Tuning a minibinder against a DUF7674 domain-containing protein

The starting design is an 82-residue minibinder that lays its first and third helices against a mostly helical site on a DUF7674 domain-containing protein. Every structure and outcome here is computed, and none has been measured.

The target sequence: MSTPDWFRELLEVSDVLAAEDRARIAAWQGGSGADSDEPPAEEAEDDVPPLTVRLGDLGTVTAERSAELTPEQTRQVFRILEEVMTSGSEYDGTAVATGFFEALLNAWDNGFDLRAVWDDVGPESRAYCLAWNKFGDVESPDWMR

The starting binder: MKELKRLRRKAKFTLKVAKKMAKDDKYDSYFLEYAIEELEEIIEALEEGIENGEDIDISKFKAYENAVYEFSEELYLQMKNN

The two are predicted to dock like this:
Amino acid sequence: MSTPDWFRELLEVSDVLAAEDRARIAAWQGGSGADSDEPPAEEAEDDVPPLTVRLGDLGTVTAERSAELTPEQTRQVFRILEEVMTSGSEYDGTAVATGFFEALLNAWDNGFDLRAVWDDVGPESRAYCLAWNKFGDVESPDWMR
Amino acid sequence: MKELKRLRRKAKFTLKVAKKMAKDDKYDSYFLEYAIEELEEIIEALEEGIENGEDIDISKFKAYENAVYEFSEELYLQMKNN
């Protein structure tokens, strides 16, 4: 449950990603320092959303705020995630798939131009997207293959 | 409020996948029937909060979000392994 090194690396790609993750952690804990007038339980210092939830936020931001990422930052995001999908633990790969890539596909369904970044999506990540489309009865366009 | 809408979107997609998997005998029908029932209840609660413009209690929201993502992860694992 600790934050993996690759996830910290992902947050370092862009201040946009890091800021969204911080905002979600604050909301998860009841608003930034809402408990600051009472001593926090030290056992709750790791009170953060599950990894897949945090990845879902980043997938949403990568899609909906794509103009705020440079092409190089976008490539780096997908490179880190492909390494996890290829060589990461089953837990980490599952979190990336169900969190990040599902959020990306949901954004595509809502108008995000997925084709514009598809060249940066690695082969294992692509395989997931195609499989998920098939299960959801979504036709994968030719450029996804 | 944006968090409720994001979770509703994920929950609805997860439910759609669960219902499709439930039609196929190779998947665990007992788990899928349970997941479908729970997801429908969660979606109903989220839609009520969204329609009324009301945030859901943080403890309930955490529980809903954990459940939705756990179902999503299990569905993914069943899809990957079959």

On the binder's first helix, K10 pairs with the target's E102, while F13, V17 and M21 cover the target's W132 and F135. On the third, K62 and E65 form salt bridges with the target's D47 and R24, and Y69, E73 and Y76 lie along the target from V53 to T98. Each round mutates the incumbent, the best design so far, and is compared with it.

Is E65W, on the third helix, likely to strengthen binding? No, it probably weakens it. The tryptophan keeps contact with the target's V53 and rests against R24 and W28, but gives up the salt bridge to R24. The added surface apparently cannot replace the charge pair, so E65 stays.

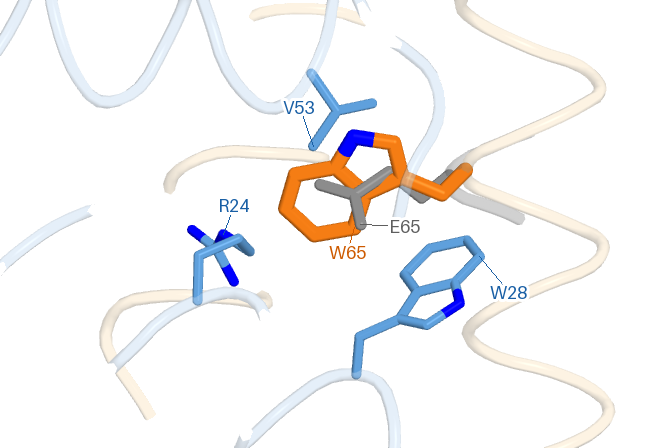
E65W near the target's R24, W28 and V53, with the old side chain gray, the new one orange and target residues blue. Here and below, any dashes link polar atoms that lie close in one sampled model; a bond that most other predictions lack is treated as absent in the text.

Does E3L, early in the first helix, give better affinity than the incumbent has? Yes, better affinity is predicted. Glutamate only grazes the target's R24, and leucine grazes both R24 and A27. Such faint contacts explain little, though leucine's taste for helices may help. E3L is carried forward.

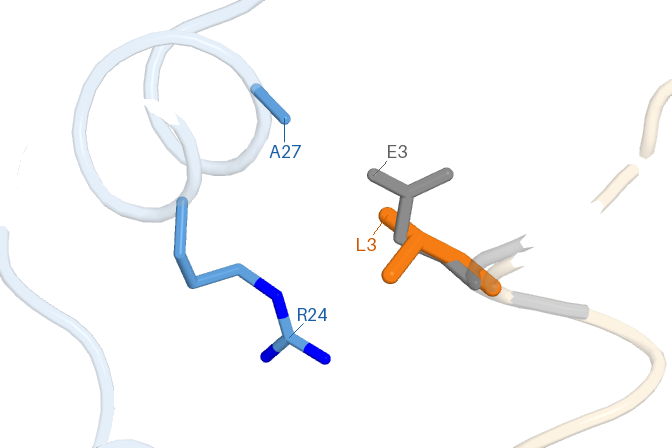
E3L with the target's R24 and A27.

Are F61L and N81H, together on the third helix, favourable for binding? Strongly favourable, by prediction. Position 61 makes no lasting target contact either way, while H81 turns a fleeting touch on the target's E90 into a hydrogen bond. The binder's R9 also picks up the target's N110, and its F13 reaches G136 and V138. The credit cannot be divided, and both mutations join the incumbent.

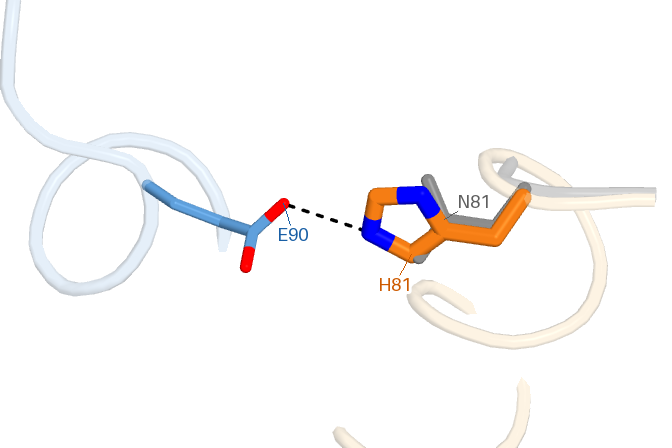
N81H with the target's E90.

Is V17A, on the first helix, worth making? Probably not, since binding is predicted to fall. Valine touches both W132 and F135 on the target, whereas alanine reaches only W132. The smaller side chain likely leaves this aromatic patch underfilled, and V17 remains.

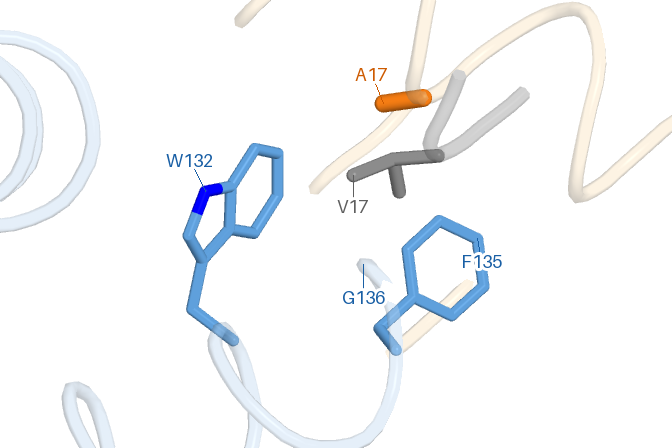
V17A with the target's W132, F135 and G136.

Should the first-helix variant R9H keep, gain or lose binding? It is likely to keep it. Both side chains lie against the target's N106, and histidine trades contact with N110 for a hydrogen bond to D109. The exchange looks even, so the incumbent keeps R9.

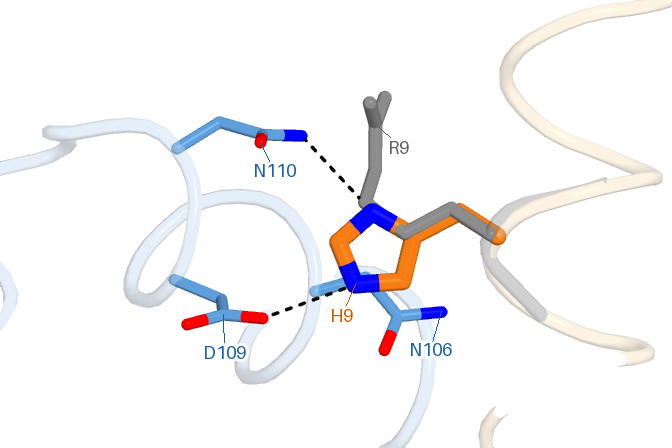
R9H with the target's N106, D109 and N110.

Does Y27L, in a binder loop, reduce the hold on the target? Yes, the modelled hold is reduced. Tyrosine rests on the target's F135, while leucine finds no consistent partner. Hydrophobicity alone seems insufficient without the ring's reach, and Y27 stays.

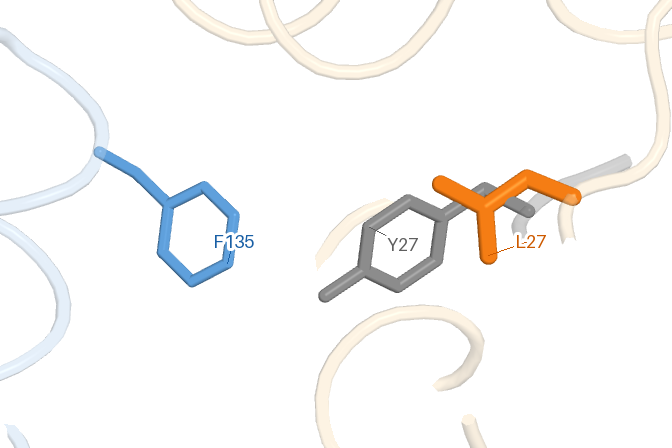
Y27L with the target's F135.

Is L3I likely to strengthen binding? No, it probably weakens it. In the incumbent, L3 has settled against the target's R24, which isoleucine only brushes. Branching next to the backbone may suit this helical position less well, so leucine is kept.

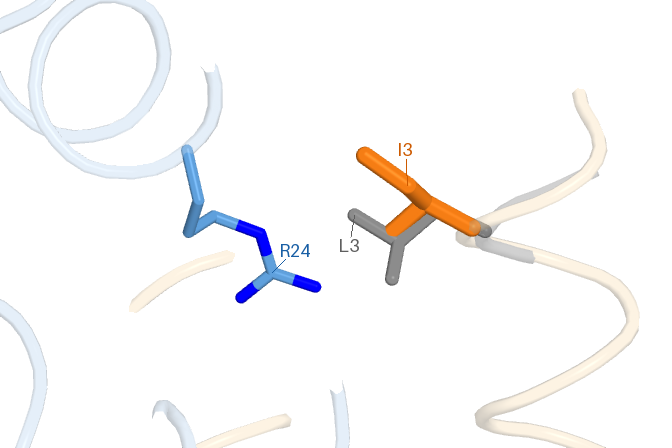
L3I with the target's R24.

Does Y69S, on the third helix, improve on the incumbent's affinity? No, poorer affinity is expected. Tyrosine covers the target's T52 and V53, and serine leaves both, touching P50 instead. Serine is probably too small to fill this space, and Y69 remains.

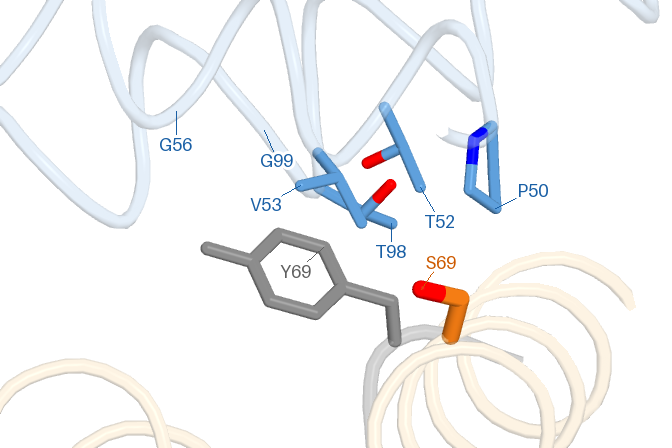
Y69S with the target's P50, T52, V53, G56, T98 and G99.

Is the pair R9Y and E65D favourable or unfavourable? The prediction is strongly unfavourable. Y9 loses the target's N106 and hardly reaches N110. D65 retains the salt bridge to the target's R24 but shifts from V53 to W28. That bridge alone does not protect the design, though either mutation could be responsible. Neither is kept.

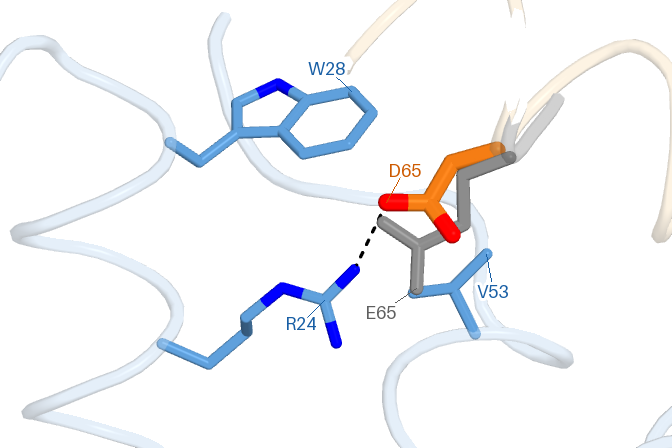
E65D with the target's R24, W28 and V53.

What about M79H, near the end of the third helix? Probably not worth it, as binding is predicted to fall sharply. Methionine spans the target's W132 and F135, while histidine touches only F135, and the binder's Y27 slips off that ring. A flexible, nonpolar chain seems to fit here better than a rigid, polar ring. M79 stays.

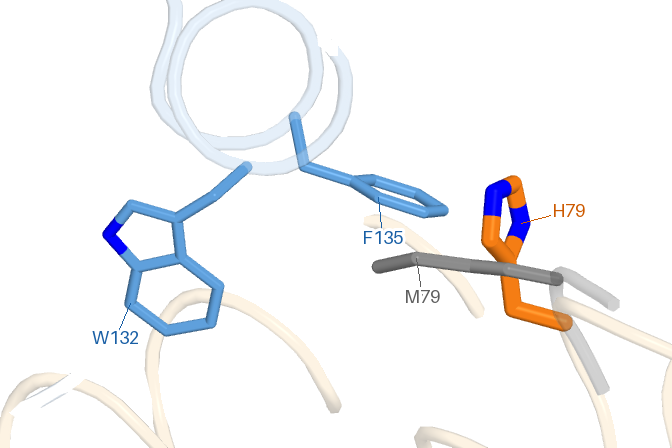
M79H with the target's W132 and F135.

Is Y69R expected to keep, gain or lose binding? It is likely to lose binding. Arginine reaches the target's P50 and T52 but misses V53, as serine does. Length alone appears not to replace tyrosine's broad face, so the incumbent stands.

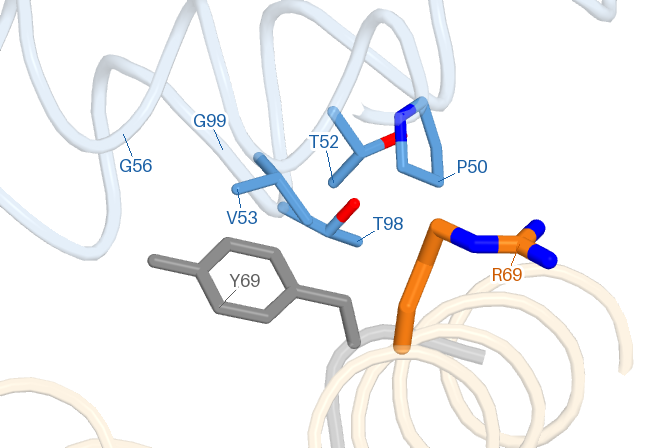
Y69R with the target's P50, T52, V53, G56, T98 and G99.

Do E65Y and Y69V together loosen the binder's hold? Yes, the predicted hold is much weaker. Y65 lies against the target's W28 and V53 with no salt bridge to R24, and V69 keeps only T52. Both losses echo earlier rounds, but their shares cannot be separated. The pair is dropped.

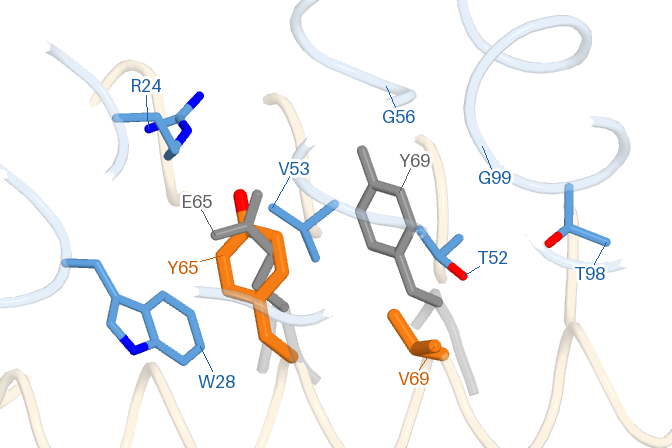
E65Y and Y69V with the target's R24, W28, T52, V53, G56, T98 and G99.

Is S72N, on the third helix, likely to strengthen binding? No, it is probably neutral. Asparagine preserves serine's contact with the target's T98 and its hydrogen bond to E102, and adds a contact with W132. Either small polar residue seems to serve, and S72 stays.

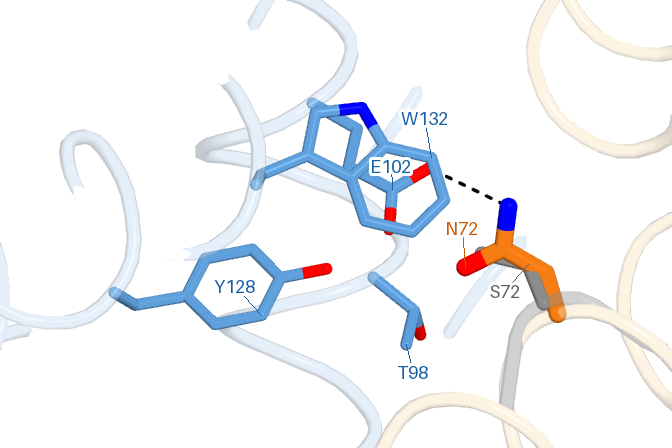
S72N with the target's T98, E102, Y128 and W132.

Does Y27Q give better affinity than the incumbent has? No, much poorer affinity is predicted. Like leucine, glutamine fails to stay on the target's F135, which suggests that the ring-to-ring contact matters. Several other binder contacts also lapse, perhaps deepening the loss. Y27 is retained.

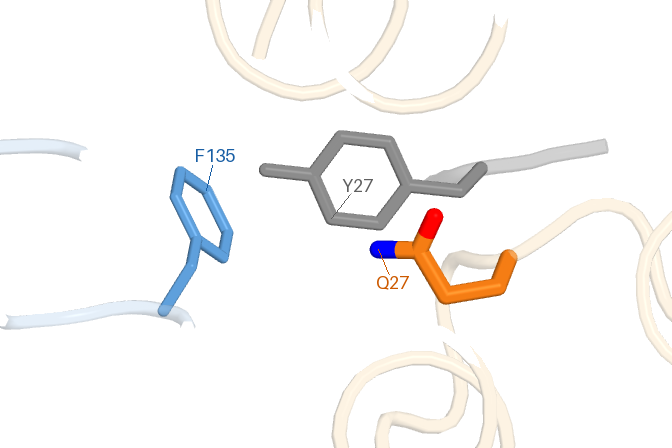
Y27Q with the target's F135.

Are K62L and M79F, both on the third helix, favourable for binding? They are predicted to be very unfavourable. Lysine has a salt bridge to the target's D47 and meets W28 through both packing and a backbone hydrogen bond. Leucine exchanges all this for contact with the target's G31. F79 keeps the target's F135 but swaps W132 for A131. Either change could be costly, and neither goes forward.

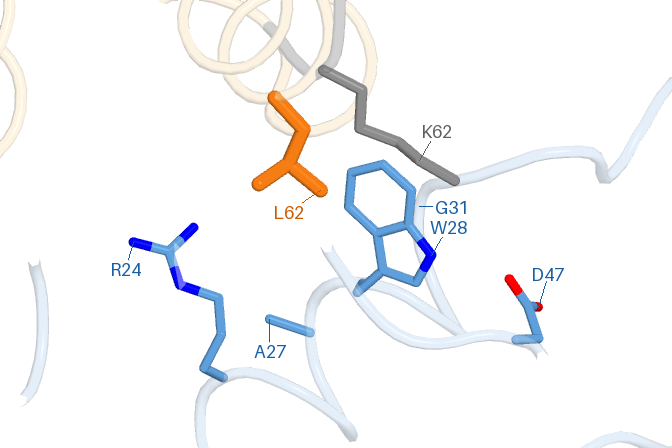
K62L with the target's R24, A27, W28, G31 and D47.

Is L3Y worth making? Probably not, with binding predicted to fall. Tyrosine rests against the target's R24 just as leucine does, so the local contacts do not explain the result. Farther off, the binder's R9 loses the target's N110 and its S72 loses T98. L3 stays.

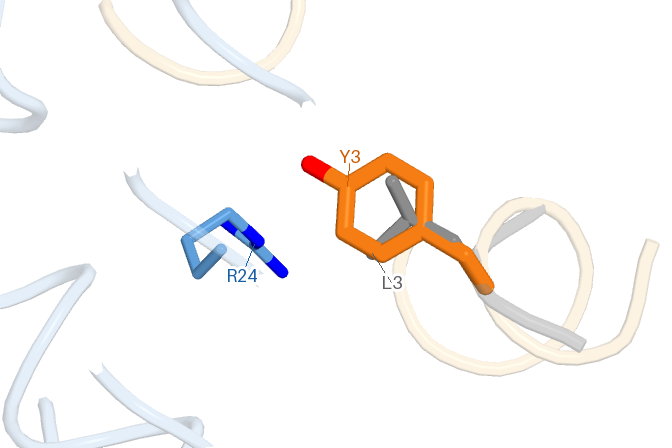
L3Y with the target's R24.

Should R6Y with T14F, both on the first helix, keep, gain or lose binding? A large loss is likely. R6 sits against the target's T60, whereas Y6 merely skims it and nearby residues. F14 engages the target's E102 and W132 more fully than threonine does, but the binder's K10 loses its hydrogen bond to the backbone of the target's T98. The two rings may crowd the interface, though neither is tested alone. Both are discarded.

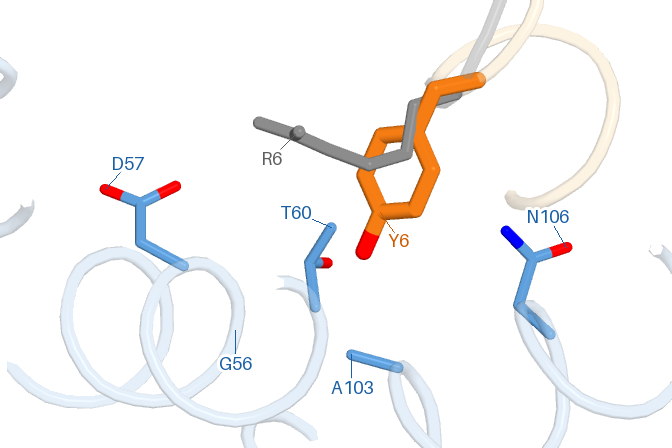
R6Y with the target's G56, D57, T60, A103 and N106.

Does F13W, on the first helix, reduce the binder's hold? Yes, the computed hold is greatly reduced. Tryptophan keeps the target's W132 and V138 while trading G136 for N106. That modest change hardly accounts for the drop, although the wider ring may fit awkwardly. F13 remains.

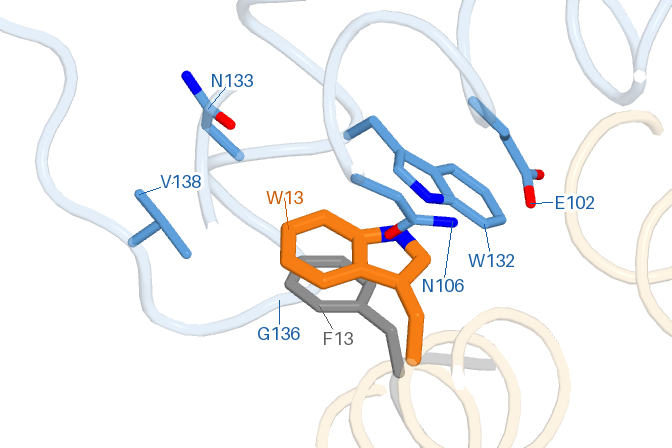
F13W with the target's E102, N106, W132, N133, G136 and V138.

Is F13R likely to strengthen binding? Yes, likely. Arginine gives up the target's W132 and G136 but keeps V138, and it adds a salt bridge to D109 and a hydrogen bond to N133. Its slim, charged chain appears to use polar partners that neither aromatic residue engages. F13R enters the incumbent.

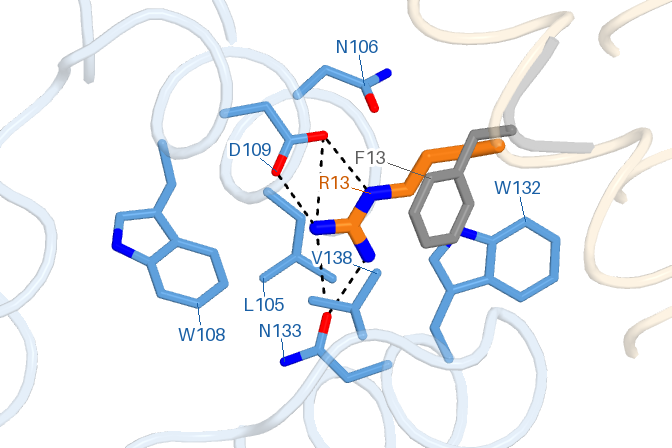
F13R with the target's L105, N106, W108, D109, W132, N133 and V138.

The best design overall carries E3L, F13R, F61L and N81H. It is predicted to bind far better than the start, with a confidently modelled interface.

The final binder: MKLLKRLRRKAKRTLKVAKKMAKDDKYDSYFLEYAIEELEEIIEALEEGIENGEDIDISKLKAYENAVYEFSEELYLQMKHN

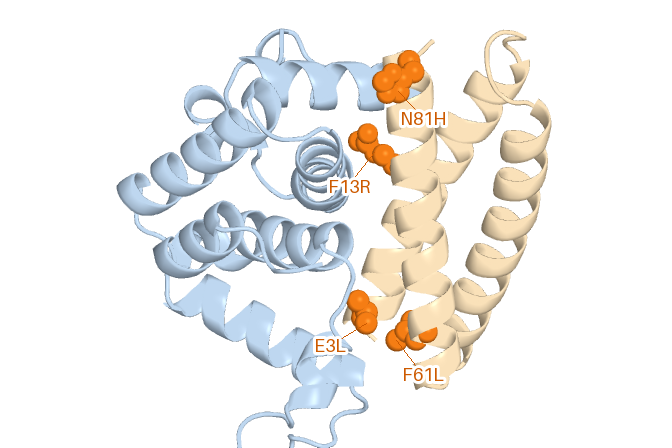
The final complex, with the target pale blue, the binder pale orange and the side chains that differ from the start as orange spheres.

For this target, the predictions favor close nonpolar cover of W132 and F135, supplied by the binder's V17 and M79 and, on F135, the ring of Y27. The target's T52 and V53 are best served by the binder's Y69. Around these patches, charge pairs look valuable: binder R13 with target D109, and binder E65 with target R24. Leucine is the best residue tried at binder position 3, while position 9 accepts arginine or histidine, and position 72 serine or asparagine.

L61 and H81 are supported only as a pair. The binder's K62, which pairs with the target's D47, is replaced only alongside another mutation, and K10 and Y76 make extensive contacts but go untested. The predictions argue against shrinking V17, removing the ring at 27 or 69, putting histidine at 79, and forcing tryptophan into 13 or 65.